# Reading a nanobody interface on a stress-response A/B barrel protein

## The surface the binder covers

The target is a stress-response A/B barrel domain-containing protein from Rhodocyclales. The covered surface is mostly helical. Phe101, Leu107, Pro108, Leu110 and Ala111 give it a greasy character, while Glu98, Asp102 and Glu114 add negative charge. Strand residues Leu119, Phe121 and Asp123 lie along one side, and His103 and Pro104 sit in a loop.

Target sequence: MAARQDEGAAGDAVRARPGGQGARICGGRVIHHLVLFRLRPGVAREDARLARVLAQMDELPGRIGLIRGWEHGWNLVADAQAWDYGLHAQFGDRAALEAYFDHPAHLPVLAQWEEIAELAFCDFEE

The binder is a nanobody, a single antibody domain that reaches its target mainly through three loops, CDR1, CDR2 and CDR3. Its residues are numbered sequentially along the chain shown, not by an antibody scheme.

Starting binder sequence: QVQLQESGGGLVQPGGSLRLSCAASGTTSTPLILGWYRQAPGKERELVASISKGGNTYYAESVEGRFTISRDNVKNTLYLQMNSLKPEDTAMYYCRDILRQSWGQGTQVTVSS

Here is the predicted structure of the unmutated complex.
């Protein structure tokens, strides 16, 4: 699986290349996919189902080449309105986000999360 | 607002078949992920099957091989073909637009001799 973030050696960006890197996403606007998770009553952080789905979430960028950003983690600040866990994913455009929802690796992860948590979503472009 | 209307439930004998339908309306965009859920008396609502806009499917282990989910993106209609029905399939069945978190009113399926 090639979840290639590219490229490191951007230090030579001064030299323009004819033809460029055609597969690169231009800097500028991307689609941000935010998901909040709230564990259902009775689901502890040690629940085996939670460990399993988190491992599968870590695998998604290697299985879905459309993913351009992928970060997730536990809530840090106790608050009555805070949810337990969050995901921030990024995609190159709206078509990529829709293809992610369509991807065969996505549906099982969504179903496993829904078994143990309530989900909320927000998608925006920036 | 997405509006969801289920139909096709009923009383059927063990081993029988039913086909559920769900019409989605109230939006101009095609739902990205649709699903069927069920709730038996005294139990929590559970996912039965889901289907993405492009036709990828997921089935709960308890129904795999017996139930088939499908959708018509032109009519915005979701279907569940239920074969080889068992008494434990008795439940209220709900259609859901999963990403919008919208639910239908439900249709009862009763499998009994």
């Amino acid at each position: 699986m090639a979840a290639r973030q590219d490229e490191g050696a951007a230090g030579d960006a001064v030299r323009a290349r004819p033809g460029g890197q055609g597969a690169r996403i231009c800097g500028g606007r991307v689609i941000h996919h935010l998901v909040l998770f709230r564990l259902r009553p009775g689901v502890a952080r040690e629940d085996a189902r939670l460990a399993r789905v988190l491992a599968q979430m870590d695998e998604l960028p290697g299985r879905i080449g459309l993913i351009r950003g992928w970060e997730h983690g536990w809530n840090l600040v106790a608050d009555a309105q805070a949810w337990d866990y969050g995901l921030h994913a990024q995609f190159g455009d709206r078509a990529a986000l829709e293809a992610y929802f369509d991807h065969p690796a996505h549906l099982p992860v969504l179903a496993q999360w829904e078994e143990i948590a309530e989900l909320a979503f927000c998608d925006f472009e920036e | 607002q997405v509006q969801l209307q289920e139909s096709g439930g009923g009383l059927v004998q063990p081993g029988g078949s039913l086909r559920l339908s769900c019409a989605a309306s109230g939006t101009t965009s095609t739902p990205l992920i649709l699903g069927w859920y069920r709730q038996a008396p005294g139990k929590e609502r559970e996912l039965v099957a889901s289907i993405s806009k492009g036709g990828n499917t997921y089935y709960a282990e308890s129904v795999e091989g017996r139930f088939t989910i499908s959708r018509d993106n032109v009519k915005n209609t979701l279907y569940l073909q239920m074969n080889s029905l068992k008494p434990e399939d008795t439940a209220m069945y709900y259609c859901r637009d999963i990403l919008r978190q919208s639910w239908g009113q439900g249709t009862q399926v009763t499998v009994s001799s």

In the starting model, CDR1 residues Leu32 and Ile33 cover target Phe101. CDR2 gathers around target Asp102, and CDR3 offers Arg96 to target Glu114 and Leu99 to target Phe101 and Phe121. Structures and outcomes alike are a prediction model's view of the interface; nothing here was measured in a laboratory.

Each mutant below is compared with the running best, which at first is the starting design. Try to guess each answer before reading it.

## CDR1 and CDR2 over Phe101, Asp102 and Leu107

Q: Binder Ile33 sits in CDR1, against target Phe101 and Leu107. What does I33H do?

A: I33H is predicted to destabilize the complex by a large margin, so the running best stays as it was. Isoleucine fills a nonpolar spot between the two target residues. With histidine, the model no longer settles on a reliable placement for the binder. A likely reason is that a polar ring suits these greasy neighbors poorly.

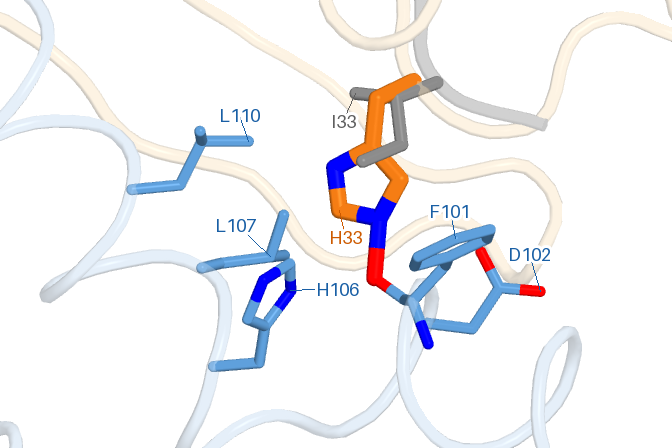
Close-up of I33H with target residues Phe101, Asp102, His106, Leu107 and Leu110; the old side chain is gray, the new one orange and the target's residues blue. Only one of the repeated predictions is pictured each time, with dashes for its possible hydrogen bonds; the text follows the consensus of the predictions, so the two can differ.

Q: Binder Ser52, in CDR2, faces target Asp102. What happens with S52L?

A: S52L is computed to be highly unfavorable, and the running best is unchanged. Serine both touches Asp102 and hydrogen-bonds to it. Leucine cannot form that bond, and the predicted pose becomes unreliable. Presumably a bulky, nonpolar side chain is a poor partner for a charged aspartate.

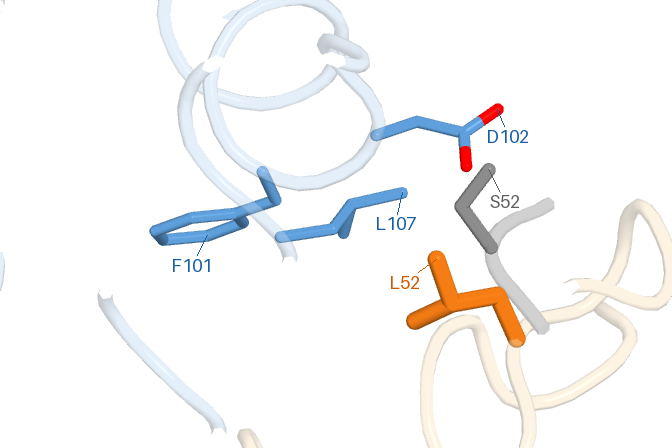
Close-up of S52L with target residues Phe101, Asp102 and Leu107.

Q: Binder Leu32 is the other CDR1 contact residue, resting on target Glu98 and Phe101. What follows from L32G?

A: The modelled interaction gets much weaker with L32G, which is not carried forward. Leucine covers Phe101 and the neighboring Glu98. Glycine has no side chain to do either, and no dependable pose emerges. The loss of nonpolar bulk beside Phe101 is the probable cause.

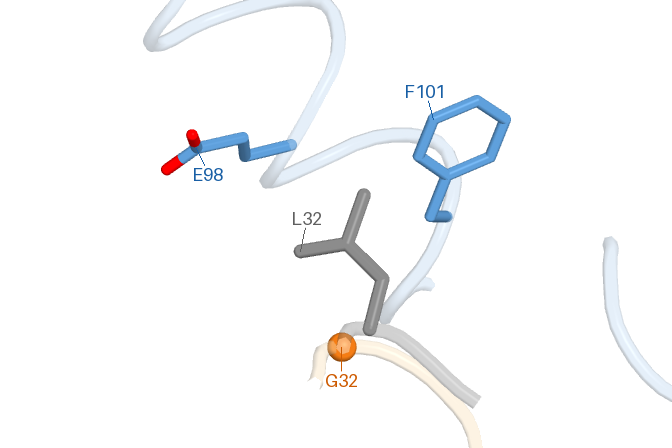
Close-up of L32G with target residues Glu98 and Phe101.

Q: L32V is a gentler mutation at the same CDR1 position, since valine is still nonpolar but smaller than leucine. How does it fare?

A: L32V also brings a large predicted loss, and the running best stands. The leucine contacts with target Glu98 and Phe101 are again replaced by an uncertain placement. Because valine keeps the greasy character, size seems to matter here as well as polarity.

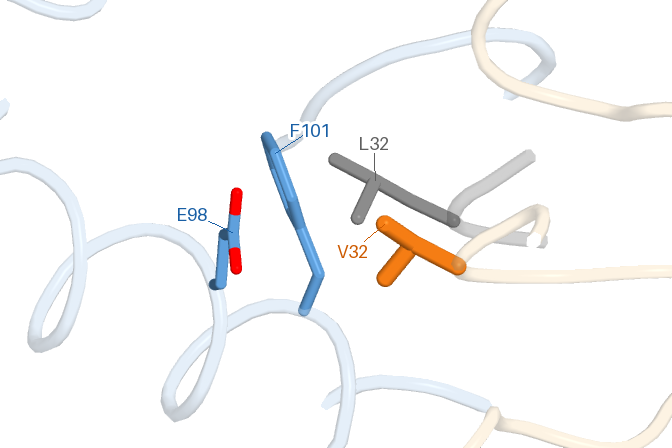
Close-up of L32V with target residues Glu98 and Phe101.

Q: Binder Tyr58, at the far end of CDR2, lies on target Pro108 and Ala111. What does Y58R do?

A: Y58R is predicted to destabilize the complex severely, leaving the running best in place. The tyrosine ring offers a broad surface to two small nonpolar target residues. With arginine, the model loses confidence in how the partners meet. An inference that fits is that a positive charge gains little from proline and alanine.

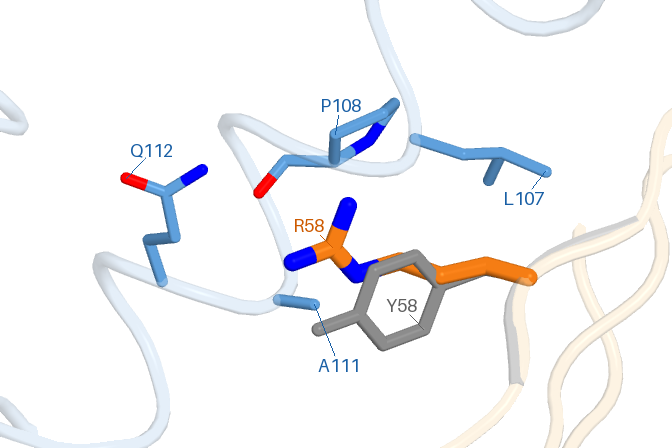
Close-up of Y58R, laid onto the earlier design's pose, with target residues Leu107, Pro108, Ala111 and Gln112.

Q: Back at CDR2 position 52, beside target Asp102, S52G removes the side chain instead of enlarging it. What is the result?

A: S52G is computed to be unfavorable, though the drop is smaller than with S52L, and the running best remains. Serine's hydrogen bond to Asp102 cannot be made by glycine, and the pose is again unsettled. The missing hydroxyl is a plausible reason.

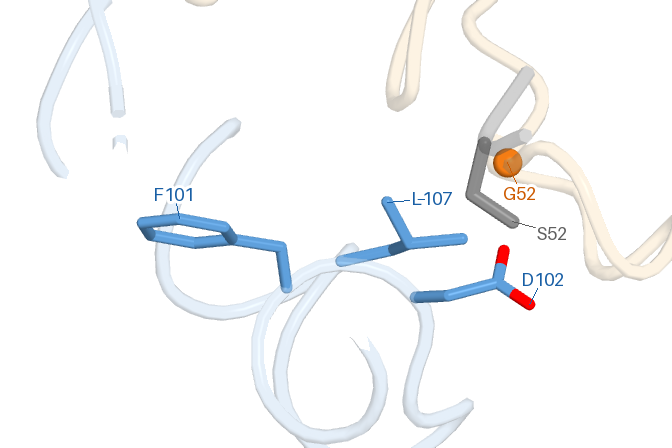
Close-up of S52G with target residues Phe101, Asp102 and Leu107.

Q: Binder Gly54, also in CDR2, hydrogen-bonds to target Asp102 through its backbone. What does G54S change?

A: G54S is predicted to stabilize the complex, and it becomes the new running best. The backbone hydrogen bond to Asp102 stays, and the serine side chain adds a second one, which probably accounts for the gain. The improvement comes despite contacts missing elsewhere in the model: binder Lys53's salt bridge with Glu98, Leu99's contact with Phe121 and Gln101's hydrogen bond to the backbone of Leu119.

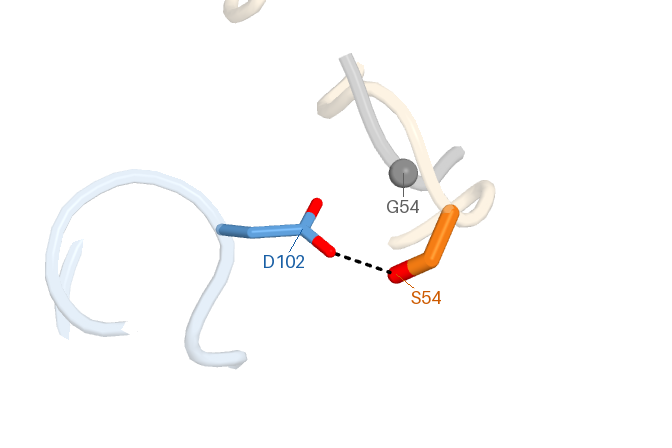
Close-up of G54S with target residue Asp102.

Q: Binder Ser50 is at the start of CDR2 and only grazes target Leu107. Does S50N, with its larger polar side chain, make a difference?

A: S50N leaves the predicted stability about where it was, so the running best, now carrying Ser54, is kept. Asparagine does rest more fully against Leu107, and binder Leu99 regains its contact with target Phe121. The extra touching brings no clear benefit, perhaps because a polar group gains little from a leucine.

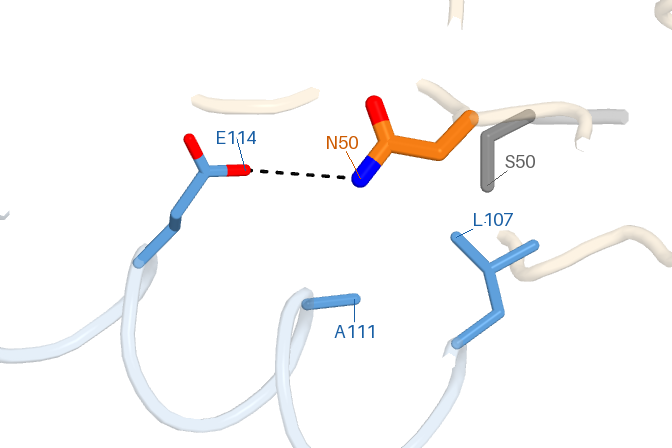
Close-up of S50N with target residues Leu107, Ala111 and Glu114.

## CDR3 and CDR1 around Glu114, Phe101 and Asp123

Q: Binder Arg96, in CDR3, forms a salt bridge with target Glu114. What happens with R96G?

A: R96G causes a large predicted loss and is dropped. The salt bridge disappears, and glycine makes no lasting contact with the target. Framework residue Tyr37 also loses some of its contact with Glu114. Losing the positive charge opposite a glutamate is the simplest explanation, although glycine may also loosen the loop.

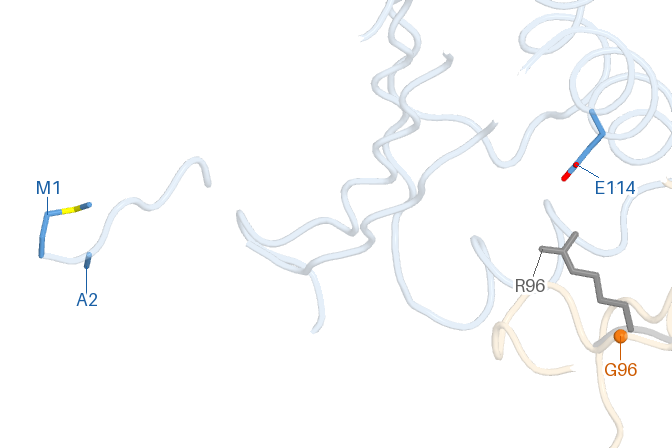
Close-up of R96G with target residues Met1, Ala2 and Glu114.

Q: Binder Ile33 in CDR1 returns, now with I33F. Does a larger, fully nonpolar side chain suit target Phe101 and Leu107?

A: It does not: I33F is computed to be strongly unfavorable, and the running best is untouched. Isoleucine's contacts with Phe101 and Leu107 give way to a pose the model cannot pin down. Since phenylalanine is greasy too, polarity cannot be the problem, and its larger size is the likelier one.

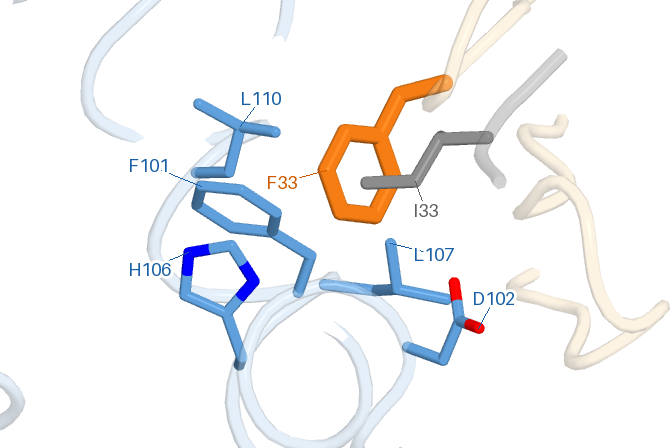
Close-up of I33F with target residues Phe101, Asp102, His106, Leu107 and Leu110.

Q: Binder Leu99, near the tip of CDR3, touches target Phe101 in the running best. What does L99Y bring?

A: The modelled interaction gets stronger with L99Y, which becomes the running best alongside Ser54. Tyrosine keeps the contact with Phe101 and adds both touching and a hydrogen bond at target Asp123. Binder Gln101 also recovers its hydrogen bond to the backbone of Leu119. The gain plausibly comes from a side chain that is aromatic yet can hydrogen-bond.

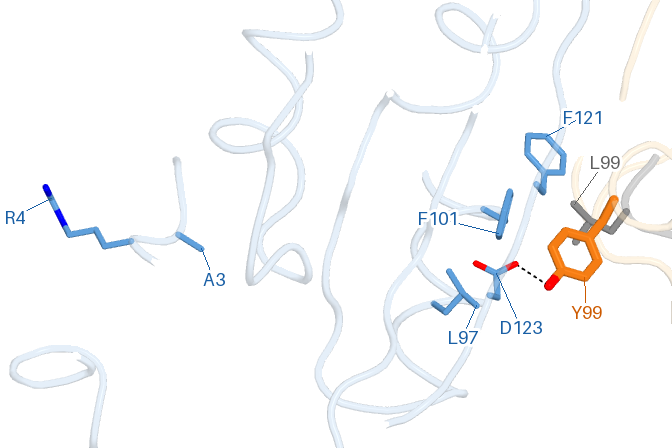
Close-up of L99Y with target residues Ala3, Arg4, Leu97, Phe101, Phe121 and Asp123.

## CDR2 against Asp102, Leu107 and Ala111

Q: Binder Ser52 faces target Asp102 in CDR2. S52Q keeps a polar group but puts it on a longer side chain. How does it turn out?

A: S52Q is predicted to destabilize the complex by a wide margin, so the running best holds. Serine's contact and hydrogen bond with Asp102 are replaced by an unreliable placement. Glutamine can hydrogen-bond in principle, so its extra length is the more likely trouble.

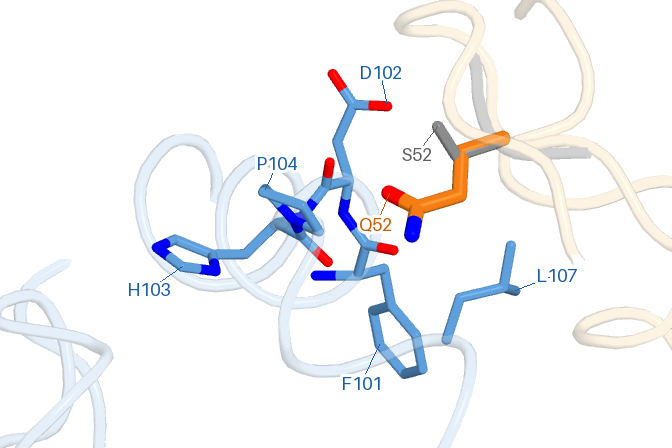
Close-up of S52Q, laid onto the earlier design's pose, with target residues Phe101, Asp102, His103, Pro104 and Leu107.

Q: CDR2 position 50 is still serine in the running best, just brushing target Leu107. What does S50L do?

A: S50L gives a predicted gain and is carried forward, joining Ser54 and Tyr99. Leucine settles against both Leu107 and Ala111. Nearby, binder Ile33 reaches target Leu110, and CDR3 residue Ile98 touches Leu110 and Phe121. A nonpolar side chain meeting a nonpolar patch is a reasonable explanation.

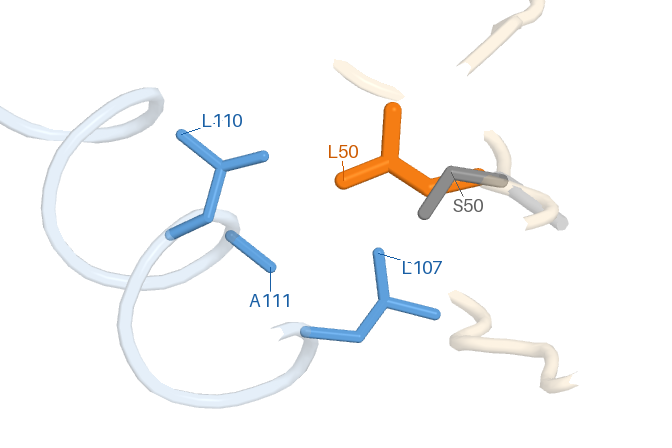
Close-up of S50L with target residues Leu107, Leu110 and Ala111.

## CDR3 and CDR2 across Phe101, Asp123 and Leu107

Q: Binder Tyr99 now touches target Phe101, Phe121 and Asp123, with a hydrogen bond to Asp123. What if Y99F removes only the hydroxyl?

A: Y99F is computed to be unfavorable, and the running best keeps its tyrosine. Phenylalanine still covers Phe101 and Phe121 but loses Asp123 altogether. Other contacts fade too: Ile33 with Phe101, Lys53's salt bridge with Glu98, and Ile98 with Leu110. The missing polar group facing Asp123 probably contributes.

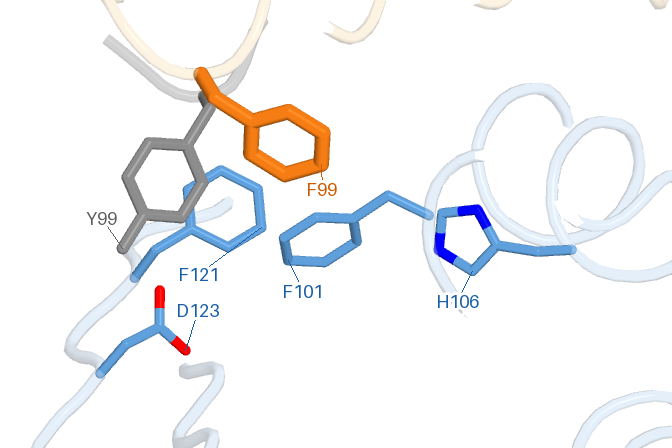
Close-up of Y99F with target residues Phe101, His106, Phe121 and Asp123.

Q: Y99K swaps the same CDR3 tyrosine for a long, positively charged side chain. Is that a fair exchange?

A: Roughly, yes: Y99K makes no clear difference to the predicted stability, and the running best stays. Lysine still touches target Phe101 and Phe121, and it trades the hydrogen bond to Asp123 for a salt bridge. Binder Gln101 also gains contact with Phe121. Opposite charges may make up for the lost aromatic ring.

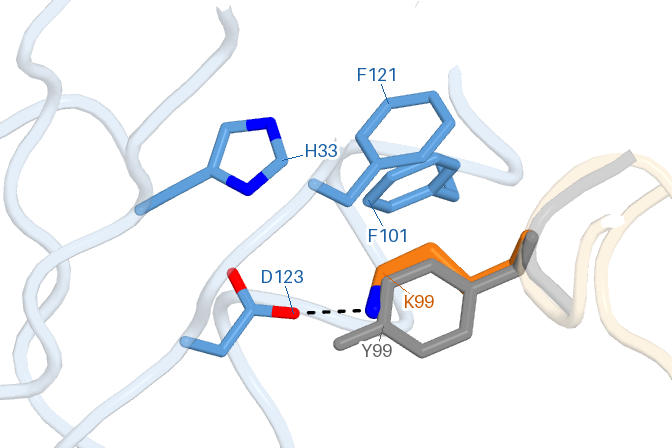
Close-up of Y99K with target residues His33, Phe101, Phe121 and Asp123.

Q: Binder Leu50, in CDR2, rests on target Leu107 and Ala111. Does L50F, a bigger nonpolar side chain, do as well?

A: No, the modelled interaction gets weaker with L50F, and leucine is retained. Phenylalanine keeps Ala111 but exchanges Leu107 for Leu110. Elsewhere, binder Asn56 loses its contact with target Pro104. The larger ring may fit this spot less well than leucine.

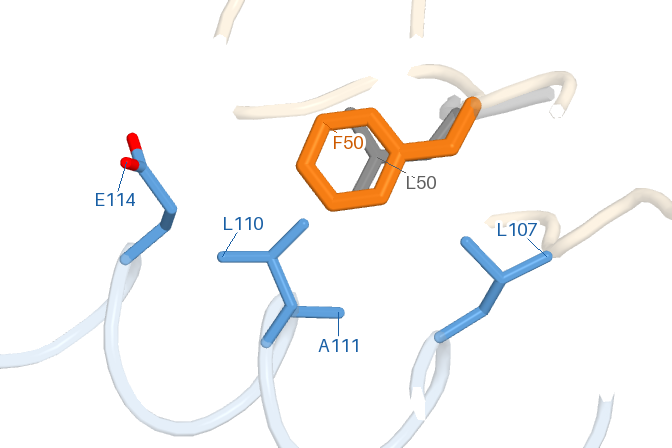
Close-up of L50F with target residues Leu107, Leu110, Ala111 and Glu114.

Q: Y99M puts a flexible, nonpolar side chain at CDR3 position 99. What becomes of the contacts with target Phe101, Phe121 and Asp123?

A: Y99M is a predicted loss, and the running best is unchanged. Methionine holds on to Phe101 alone, and Lys53's salt bridge with target Glu98 is gone. Two new contacts, Tyr58 hydrogen-bonding to target Glu115 and Gln101 touching Phe121, do not make up the difference. As a nonpolar residue, methionine has little to offer Asp123.

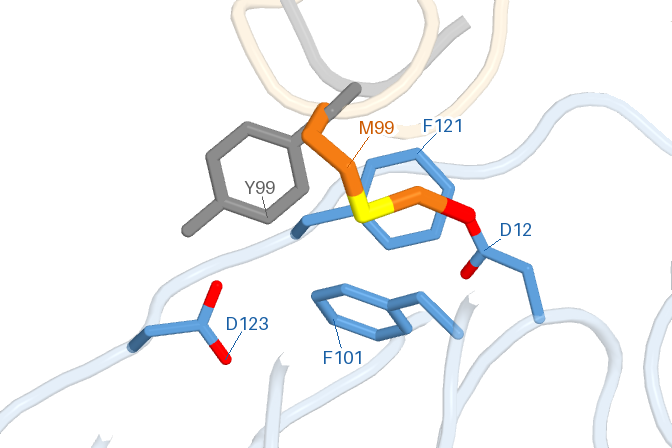
Close-up of Y99M with target residues Asp12, Phe101, Phe121 and Asp123.

Q: Binder Arg96 in CDR3 pairs with target Glu114. What does R96P, a rigid and uncharged replacement, do?

A: R96P is predicted to destabilize the complex greatly, and the running best stays. The salt bridge with Glu114 vanishes, proline finds no stable partner on the target, and Ile98 loses its contact with Phe121. The lost charge is again a likely factor, though proline may also reshape the loop.

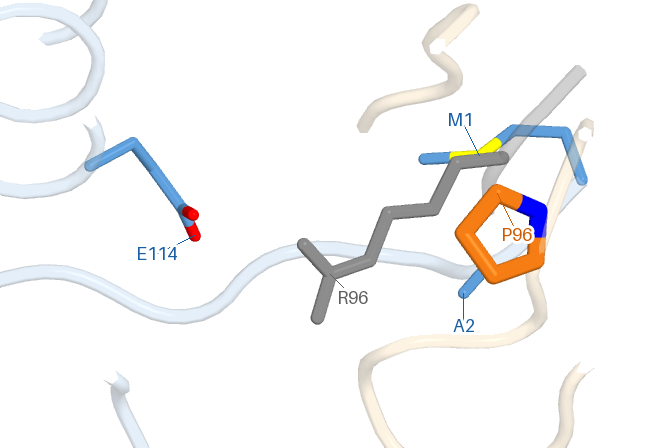
Close-up of R96P with target residues Met1, Ala2 and Glu114.

## The finished interface and what this target wants

The overall best design carries G54S, L99Y and S50L. Together they are computed to be far more favorable than the starting design, and the model is confident in the resulting interface.

Final binder sequence: QVQLQESGGGLVQPGGSLRLSCAASGTTSTPLILGWYRQAPGKERELVALISKSGNTYYAESVEGRFTISRDNVKNTLYLQMNSLKPEDTAMYYCRDIYRQSWGQGTQVTVSS

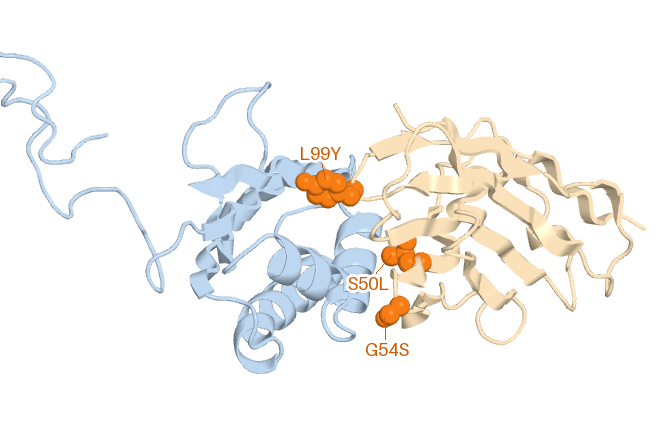
The whole final complex, with the target pale blue, the binder pale orange and the side chains that differ from the start shown as orange spheres.

Around target Phe101 and Leu107, the predictions favor leucine at binder position 32 and isoleucine at 33. Position 32 loses heavily when the side chain shrinks, and 33 tolerates neither a polar ring nor a larger greasy one. At 50, leucine over Leu107 and Ala111 is favored above serine and phenylalanine. Asparagine merely matched serine, in an earlier background. Tyrosine at 58 is favored over arginine beside Pro108 and Ala111, the only swap tried there.

Around target Asp102, the predictions favor small hydroxyl side chains. Serine at 52 does better than leucine, glutamine or glycine, and the two bulky choices cost more than the empty one. Serine at 54 improves on glycine by adding a side-chain hydrogen bond to the backbone one.

At target Glu114, arginine at 96 is worth keeping. Both replacements lose the salt bridge, but glycine and proline can also alter the loop, so charge is not cleanly isolated as the cause.

At position 99, the predictions favor a side chain that covers Phe101 and Phe121 while offering Asp123 a polar or positive group. Tyrosine and lysine do this about equally well; phenylalanine and methionine, which leave Asp123 unanswered, do worse. Since other contacts shift in those mutants too, that lesson is likely rather than certain.

In short, the predictions favor well-sized nonpolar side chains over the helical patch, small hydroxyls at Asp102 and positive charge at Glu114. They advise against extra bulk at 33 and 52, and against purely nonpolar side chains facing Asp123.